The target is an ArsR family transcriptional regulator from Hyphomicrobiales, possibly a single domain of the full protein. The site is largely helical. It combines a charged stretch around Arg21 and Glu25 with a mostly nonpolar surface formed by Ile35, Val39 and Leu42, bordered by Glu38, Ser43 and Ala44.

Target sequence: MNLGVDWEQVRRERARLVILRALAEQLNGSLDSSILEEVLPLSAIREDQPWIREQLKYLEKMDAIKLTVSESIMIATLTKRGRRHIDRDIAIEGVTRPPMLGE

The binder is a nanobody, starting from this sequence: EVQLVESGGGLVQPGGSLRLSCAASGRTSNTLVTGWFRQAPGKGRELVASILARSGDTYYPDSVEGRFTISRDNAKRMVYLQMNSLRAEDTAVYYCAALSFISRSRAQYYWGQGTQVTVSS

Predicted starting complex, target first:
């Protein structure tokens, strides 16, 4: 553990960016939370549904996504504000900022 | 259904370079992200690079950042891993993987058979 760095917060913030990018890949901007669980390991993040849903609720609070919940299904949809974060037009608190042009 | 075939593995000296190729066939239009994983003997499978299918956004863990580059050629349905400055600890079986939709609510990983990379004097 590095002193002065909250690695769990860094991990949450990175996952939030990964989620927004995955949503942006979709023409309708939407993904089921169960698909997001499969996406995150391709960014070296392996977490369970409760953890992922915590990140989704945070992103909704920040108006980066909209959640649609029906029974056991949770669908995240990217908002205009979430898209603007990806484009570096704005900086949403608690979400990692995308790298400057070029990944 | 997506089918993946890796190639380009082999024996290489420390400090050397190798380029792995992954040929994709089948329903590749449903692929969300493609990546490379590796597995050394007695260890778990770990991600080494990934690339999003539409945007081309990439990800690398710290262990390979600056040494490995993932790229793609969509016209040829190919994904590549350029590995430079190879070290003994990079020795592993390297697997190409694609995460693809099988329905609106489910996605599935498809894996190649793997290609051996051995870094040794």
């Amino acid at each position: 553990m590095n002193l002065g760095v909250d690695w769990e917060q860094v991990r949450r913030e990175r996952a939030r960016l990964v989620i927004l990018r995955a949503l942006a890949e979709q023409l309708n901007g939407s993904l089921d939370s169960s698909i997001l669980e499969e996406v995150l390991p391709l960014s070296a993040i392996r977490e369970d549904q409760p953890w992922i849903r915590e990140q989704l609720k945070y992103l909704e609070k920040m108006d980066a996504i909209k959640l649609t919940v029906s029974e056991s299904i949770m669908i995240a949809t990217l908002t205009k504000r979430g898209r603007r974060h990806i484009d570096r037009d704005i900086a949403i608190e608690g979400v990692t900022r995308p790298p400057m042009l070029g990944e | 259904e997506v089918q993946l075939v890796e190639s380009g593995g082999g024996l290489v000296q420390p400090g050397g370079s190798l380029r792995l190729s992954c040929a994709a066939s089948g329903r590749t239009s449903n692929t969300l992200v493609t990546g490379w994983f590796r597995q050394a003997p007695g260890k778990g499978r770990e991600l080494v690079a990934s690339i999003l299918a539409r945007s081309g956004d990439t990800y690398y863990p710290d262990s390979v950042e600056g040494r490995f580059t993932i790229s793609r050629d969509n016209a040829k349905r190919m994904v590549y891993l350029q590995m430079n400055s190879l070290r003994a600890e990079d020795t592993a079986v390297y697997y190409c993987a694609a995460l693809s939709f099988i329905s609106r609510s489910r996605a599935q990983y498809y894996w190649g058979q793997g290609t051996q990379v051995t870094v040794s004097s």

All structures and binding outcomes here are computed, and none is measured. Numbering is sequential along each chain and follows no antibody scheme.

At the start, the binder's Val33, Phe37, Leu47, Ser50, Leu99 and Tyr109 gather around target Leu42. CDR2 hydrogen bonds to target Glu25 through Arg54 and Ser55, while CDR3 lies against target Ile35 and Glu38.

The first trial makes Ala107Val in CDR3, and predicted binding is comparable to that of the starting design. Alanine touches target Ile35, and the larger valine also reaches Glu38. However, binder Phe101 loses Ile35, and binder Ser105 loses its backbone hydrogen bond to target Ser34. Gains and losses may cancel, and Ala107 stays.

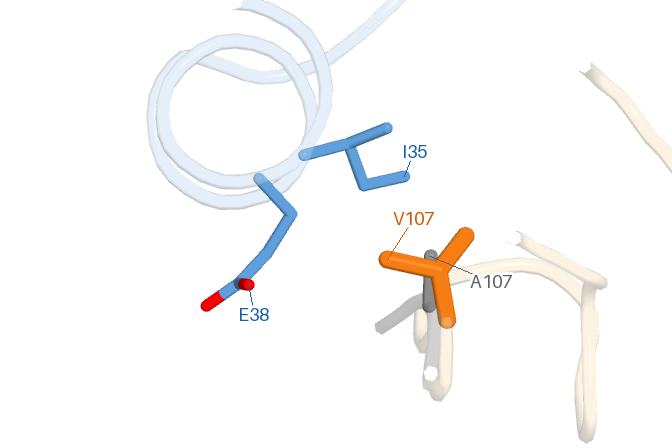
Ala107Val beside target Ile35 and Glu38, with the old side chain in gray, the new one in orange and target residues in blue. Dashes in these pictures mark polar contacts in a single prediction; the text follows the consensus of the predictions, so the two can differ.

Logged next is Asp57Tyr in CDR2, with predicted affinity improved. Aspartate forms a salt bridge with target Arg21 but also sits against the like charge of target Glu103. Tyrosine gives up both and rests against Arg21. Relief of repulsion, together with an aromatic ring suited to lying along an arginine, plausibly outweighs the lost salt bridge. This becomes the best design so far.

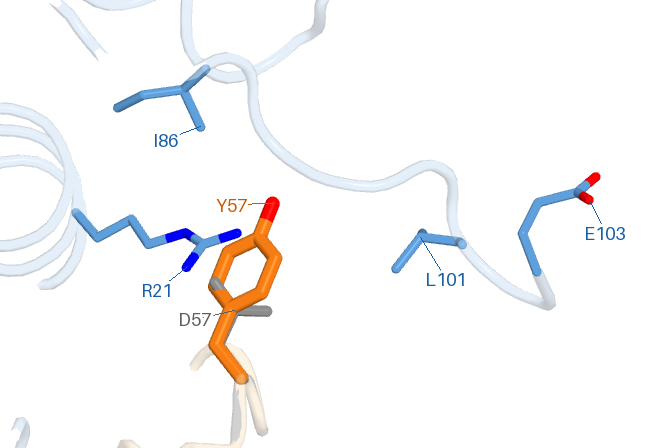
Asp57Tyr with target Arg21, Ile86, Leu101 and Glu103.

Following Leu99Phe in CDR3, modelled binding is reduced. Leucine fits against target Glu38, Val39 and Leu42. Phenylalanine keeps these and adds Ile35, which binder Ala107 no longer touches, while binder Leu32 gains target Val39. The rigid ring may crowd a space that leucine already fills well, so Leu99 stays.

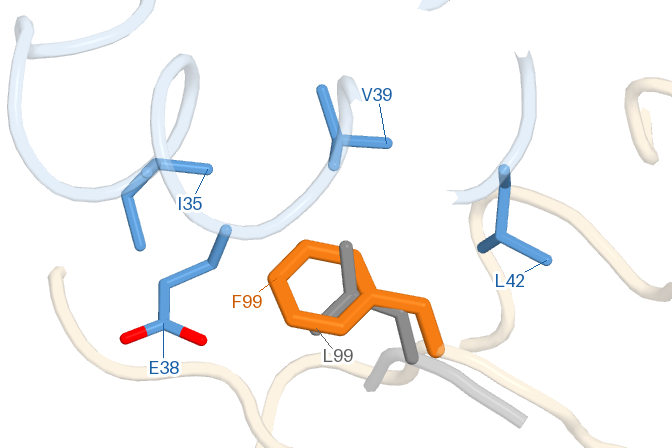
Leu99Phe with target Ile35, Glu38, Val39 and Leu42.

The Leu32Pro variant, changed in CDR1, is predicted to underperform the best design so far. Both residues touch target Glu25. With proline, binder Asn30 and Ala53 gain hydrogen bonds to target Gln26 and Glu25 respectively, and binder Phe101 reaches target Val39, but binder Tyr59 loses its bond to the backbone of target Ser43. The added contacts evidently do not compensate, perhaps because proline lacks leucine's reach and constrains the loop. Leu32 is kept.

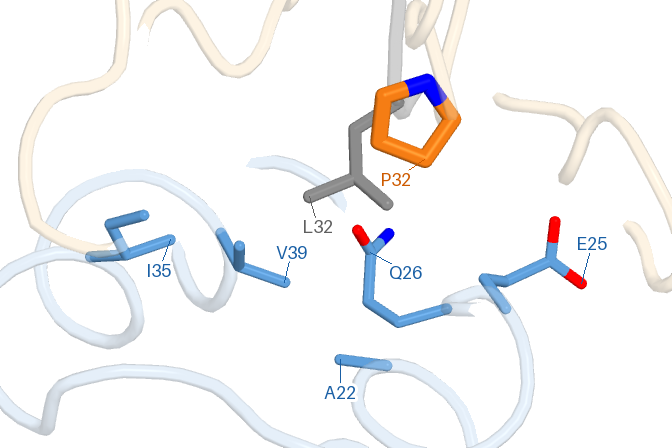
Leu32Pro with target Ala22, Glu25, Gln26, Ile35 and Val39.

Tyr59His in CDR2 is compared with the best design so far, and its computed binding is worse. Histidine preserves tyrosine's contact with target Ser43, including the hydrogen bond to its backbone, but no longer reaches Ala44. The larger ring's coverage seems to matter beyond the hydrogen bond, and Tyr59 stays.

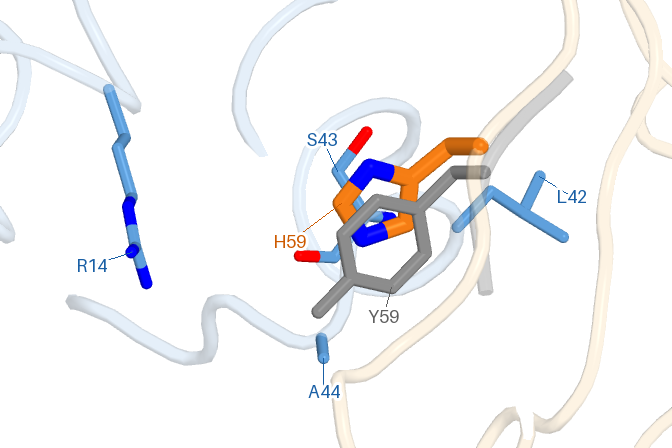
Tyr59His with target Arg14, Leu42, Ser43 and Ala44.

The Arg104Leu variant probably binds as strongly as the best design so far. Either side chain at this CDR3 position only grazes target Ile35, so exchanging a positive charge for a nonpolar group has little to act on. The change is not carried forward.

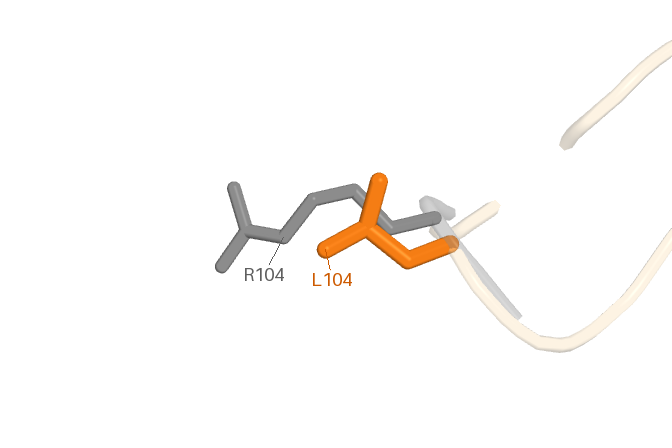
Arg104Leu, with no target residue near enough to be drawn.

If Ser105Tyr is made in CDR3, binding is likely to be comparable. In the best design so far, serine only brushes target Asp32, Ser34 and Ile35. Tyrosine makes fuller contact with Asp32 and extends to Ile75, but this peripheral surface appears to offer little reward. Ser105 stays.

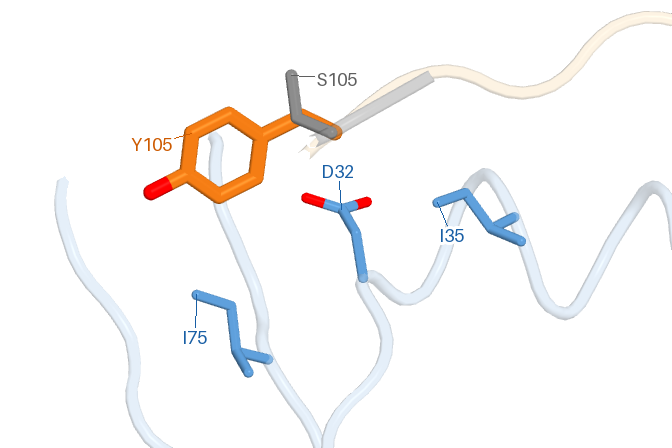
Ser105Tyr with target Asp32, Ile35 and Ile75.

Logged next is Val33Trp in CDR1, with predicted affinity maintained. Valine touches target Leu42, and tryptophan adds Pro41. Binder Leu32 and Ser105 also gain target Val39 and Asp32 respectively. Against this, binder Phe37 loses Leu42, and binder Tyr59 loses both target Ala44 and its hydrogen bond to Ser43. The large ring seems to redistribute contact without a net benefit, and Val33 stays.

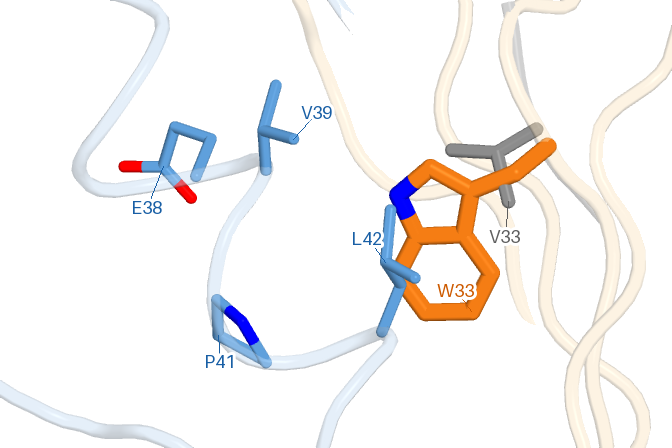
Val33Trp with target Glu38, Val39, Pro41 and Leu42.

Following Leu32Val in CDR1, predicted binding is reduced. Leucine rests against target Glu25, whereas the shorter valine only skims Glu25 and Gln26. Together with the proline result, this suggests that the position benefits from leucine's length and shape, and that being nonpolar is not enough. Leu32 is again kept.

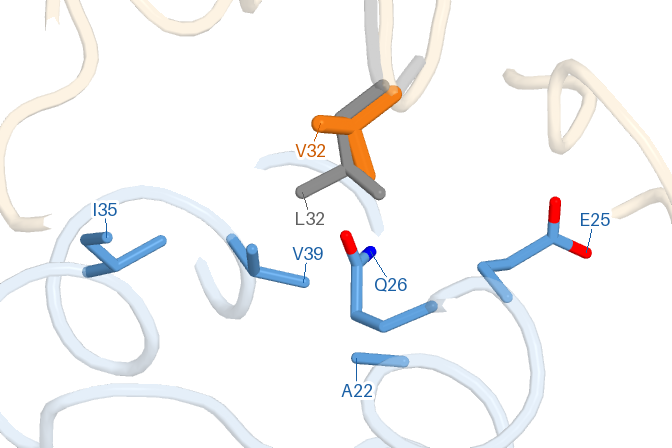
Leu32Val with target Ala22, Glu25, Gln26, Ile35 and Val39.

The modelled binding of the Phe101Leu variant parallels that of the best design so far. In CDR3, phenylalanine spans target Gln26, Leu31 and Ile35, while leucine retains only Ile35. Binder Leu32 also loses target Glu25, and binder Tyr59 its hydrogen bond to target Ser43. The contacts do not explain why these losses cost so little. Phe101 stays.

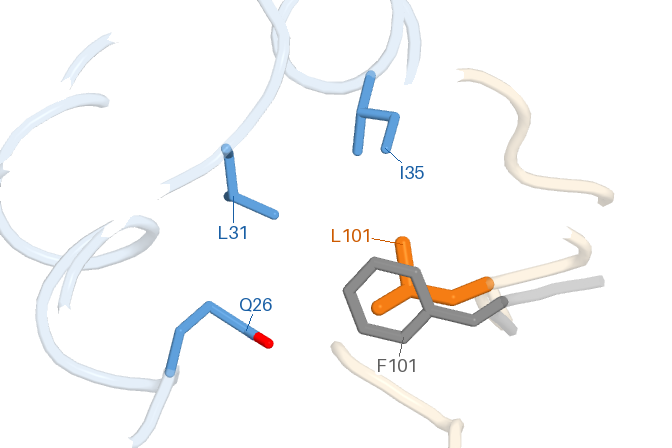
Phe101Leu with target Gln26, Leu31 and Ile35.

Arg104Gln in CDR3 is assessed next, and its computed binding is equivalent. Glutamine, like arginine, hardly meets target Ile35. Elsewhere, binder Tyr57 gains target Ile86 and binder Tyr59 loses its bond to target Ser43. Charged, nonpolar and neutral polar side chains all fare alike here, as suits a position on the fringe of the interface. Arg104 stays.

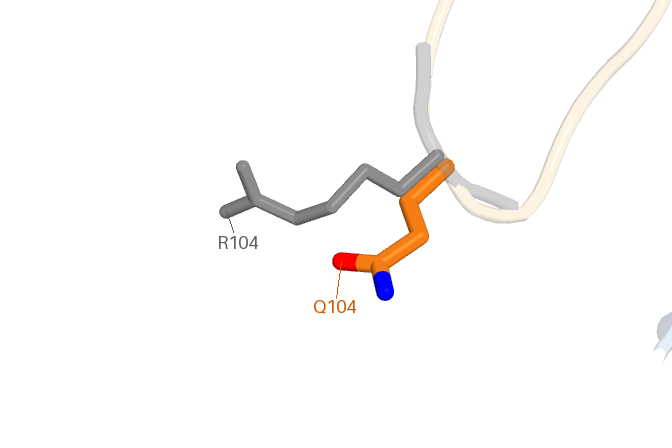
Arg104Gln, with no target residue within drawing range.

The Arg106Pro variant probably binds far less strongly. This CDR3 arginine has only a glancing contact with target Ile35, and proline has no stable contact at all, although binder Leu32 gains target Val39. Such small shifts do not account for so large a drop. Proline restricts the backbone and removes an amide hydrogen, so it may disturb the loop shape that positions neighbouring residues. The change is dropped.

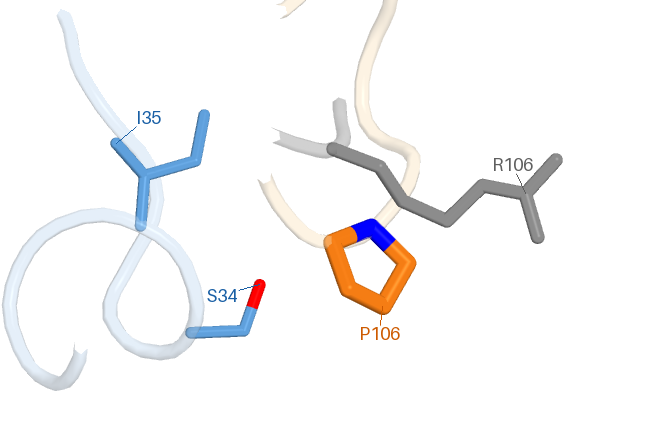
Arg106Pro with target Ser34 and Ile35.

If Leu52Phe is made in CDR2, binding is likely to be better. Leucine lies against target Arg21 and Glu25, and phenylalanine keeps both while reaching Ala22 and Val39. The ring probably fills a nonpolar recess between these helical stretches, enough to outweigh binder Tyr59 losing its hydrogen bond to target Ser43. The variant, carrying Tyr57 and Phe52, becomes the best design so far.

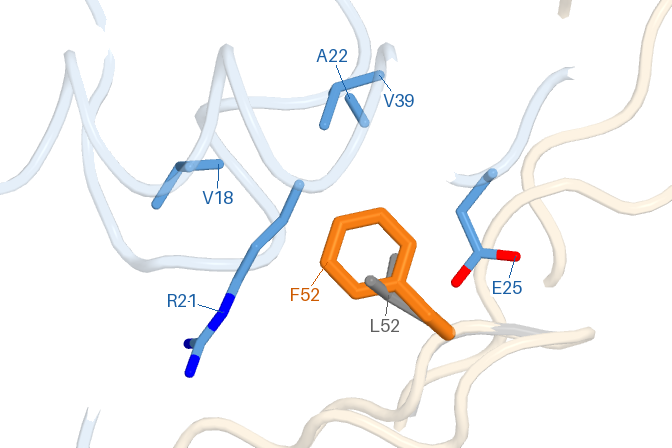
Leu52Phe with target Val18, Arg21, Ala22, Glu25 and Val39.

Logged next is Arg54His in CDR2, with predicted affinity maintained. Arginine lies along target Glu25, bonds to its backbone, and also bonds to it through the binder's own backbone. Histidine retains only this last interaction, which suggests that the main chain matters more here than the side chain. Arg54 stays.

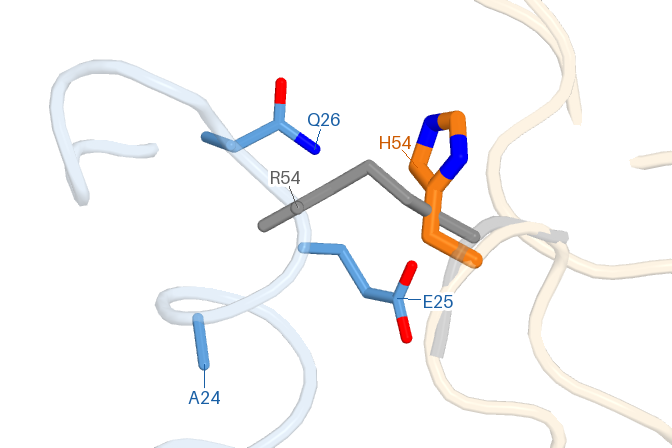
Arg54His with target Ala24, Glu25 and Gln26.

Following Phe101Met in CDR3, modelled binding is essentially unaltered. Methionine keeps target Leu31 and Ile35 but gives up Gln26. Binder Ser105 gains target Asp32, while binder Leu32 and Phe52 lose target Glu25 and Val39 respectively. As with leucine, a sizeable nonpolar side chain that reaches Ile35 appears sufficient. Phe101 is retained.

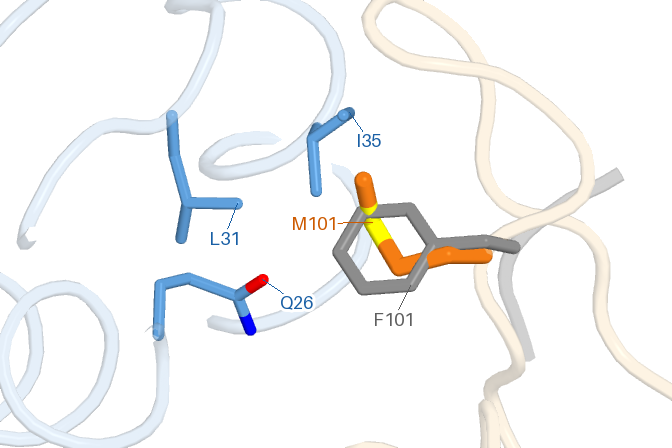
Phe101Met with target Gln26, Leu31 and Ile35.

The Gly35Ser variant, changed in CDR1, is predicted to underperform the best design so far by a wide margin. Both residues make only faint contact with target Leu42. Yet binder Phe52 loses target Val39 and binder Ala107 loses target Ile35, while binder Ser105 gains target Asp32. One possible reading is that even a small polar side chain disturbs the close fit around Leu42 and shifts the binder. Gly35 stays.

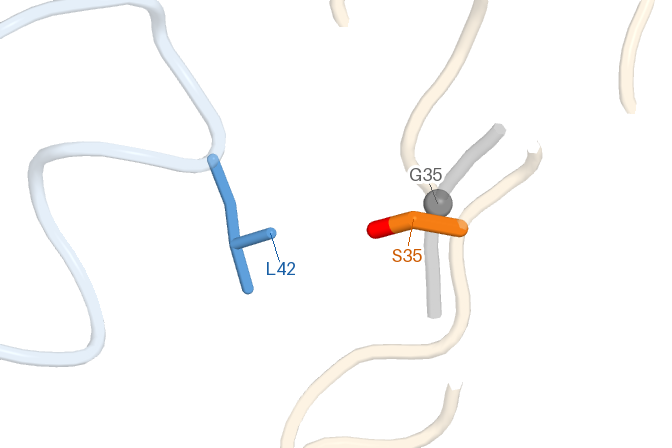
Gly35Ser with target Leu42.

The best design overall carries Asp57Tyr and Leu52Phe. It is predicted to bind far better than the starting design, and its interface is modelled with confidence. In that model, binder Tyr57 touches target Arg21 and Ile86, and binder Tyr59 hydrogen bonds to target Arg14 while still covering Ser43 and Ala44.

Final sequence: EVQLVESGGGLVQPGGSLRLSCAASGRTSNTLVTGWFRQAPGKGRELVASIFARSGYTYYPDSVEGRFTISRDNAKRMVYLQMNSLRAEDTAVYYCAALSFISRSRAQYYWGQGTQVTVSS

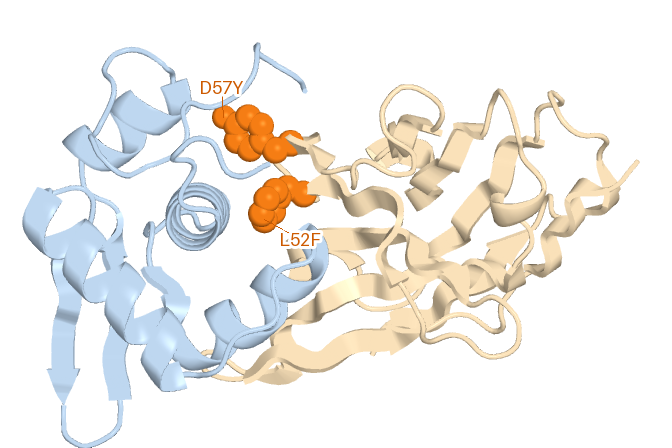
The final complex, with the target in pale blue, the binder in pale orange and the side chains that differ from the start as orange spheres.

For this target, the predictions favor aromatic side chains in CDR2: phenylalanine at binder position 52 to bridge target Arg21, Ala22, Glu25 and Val39, tyrosine at 57 against Arg21, and tyrosine at 59 over Ser43 and Ala44. They favor a snug, mostly nonpolar surround for target Leu42, including leucine at binder position 99 and glycine at 35. Target Glu25 is best met by leucine at binder position 32, alongside the hydrogen bonds from 54 and 55. Binder position 101 accepts several sizeable nonpolar residues against target Ile35, while 33, 54, 104, 105 and 107 tolerate the changes tried without benefiting.

The predictions disfavor an acidic residue at binder position 57 near target Glu103, smaller side chains at 32 or 59, and a bulky ring at 99. They weigh most heavily against serine at 35 and proline at 106, positions that make little direct contact with the target but may govern how the rest of the binder fits.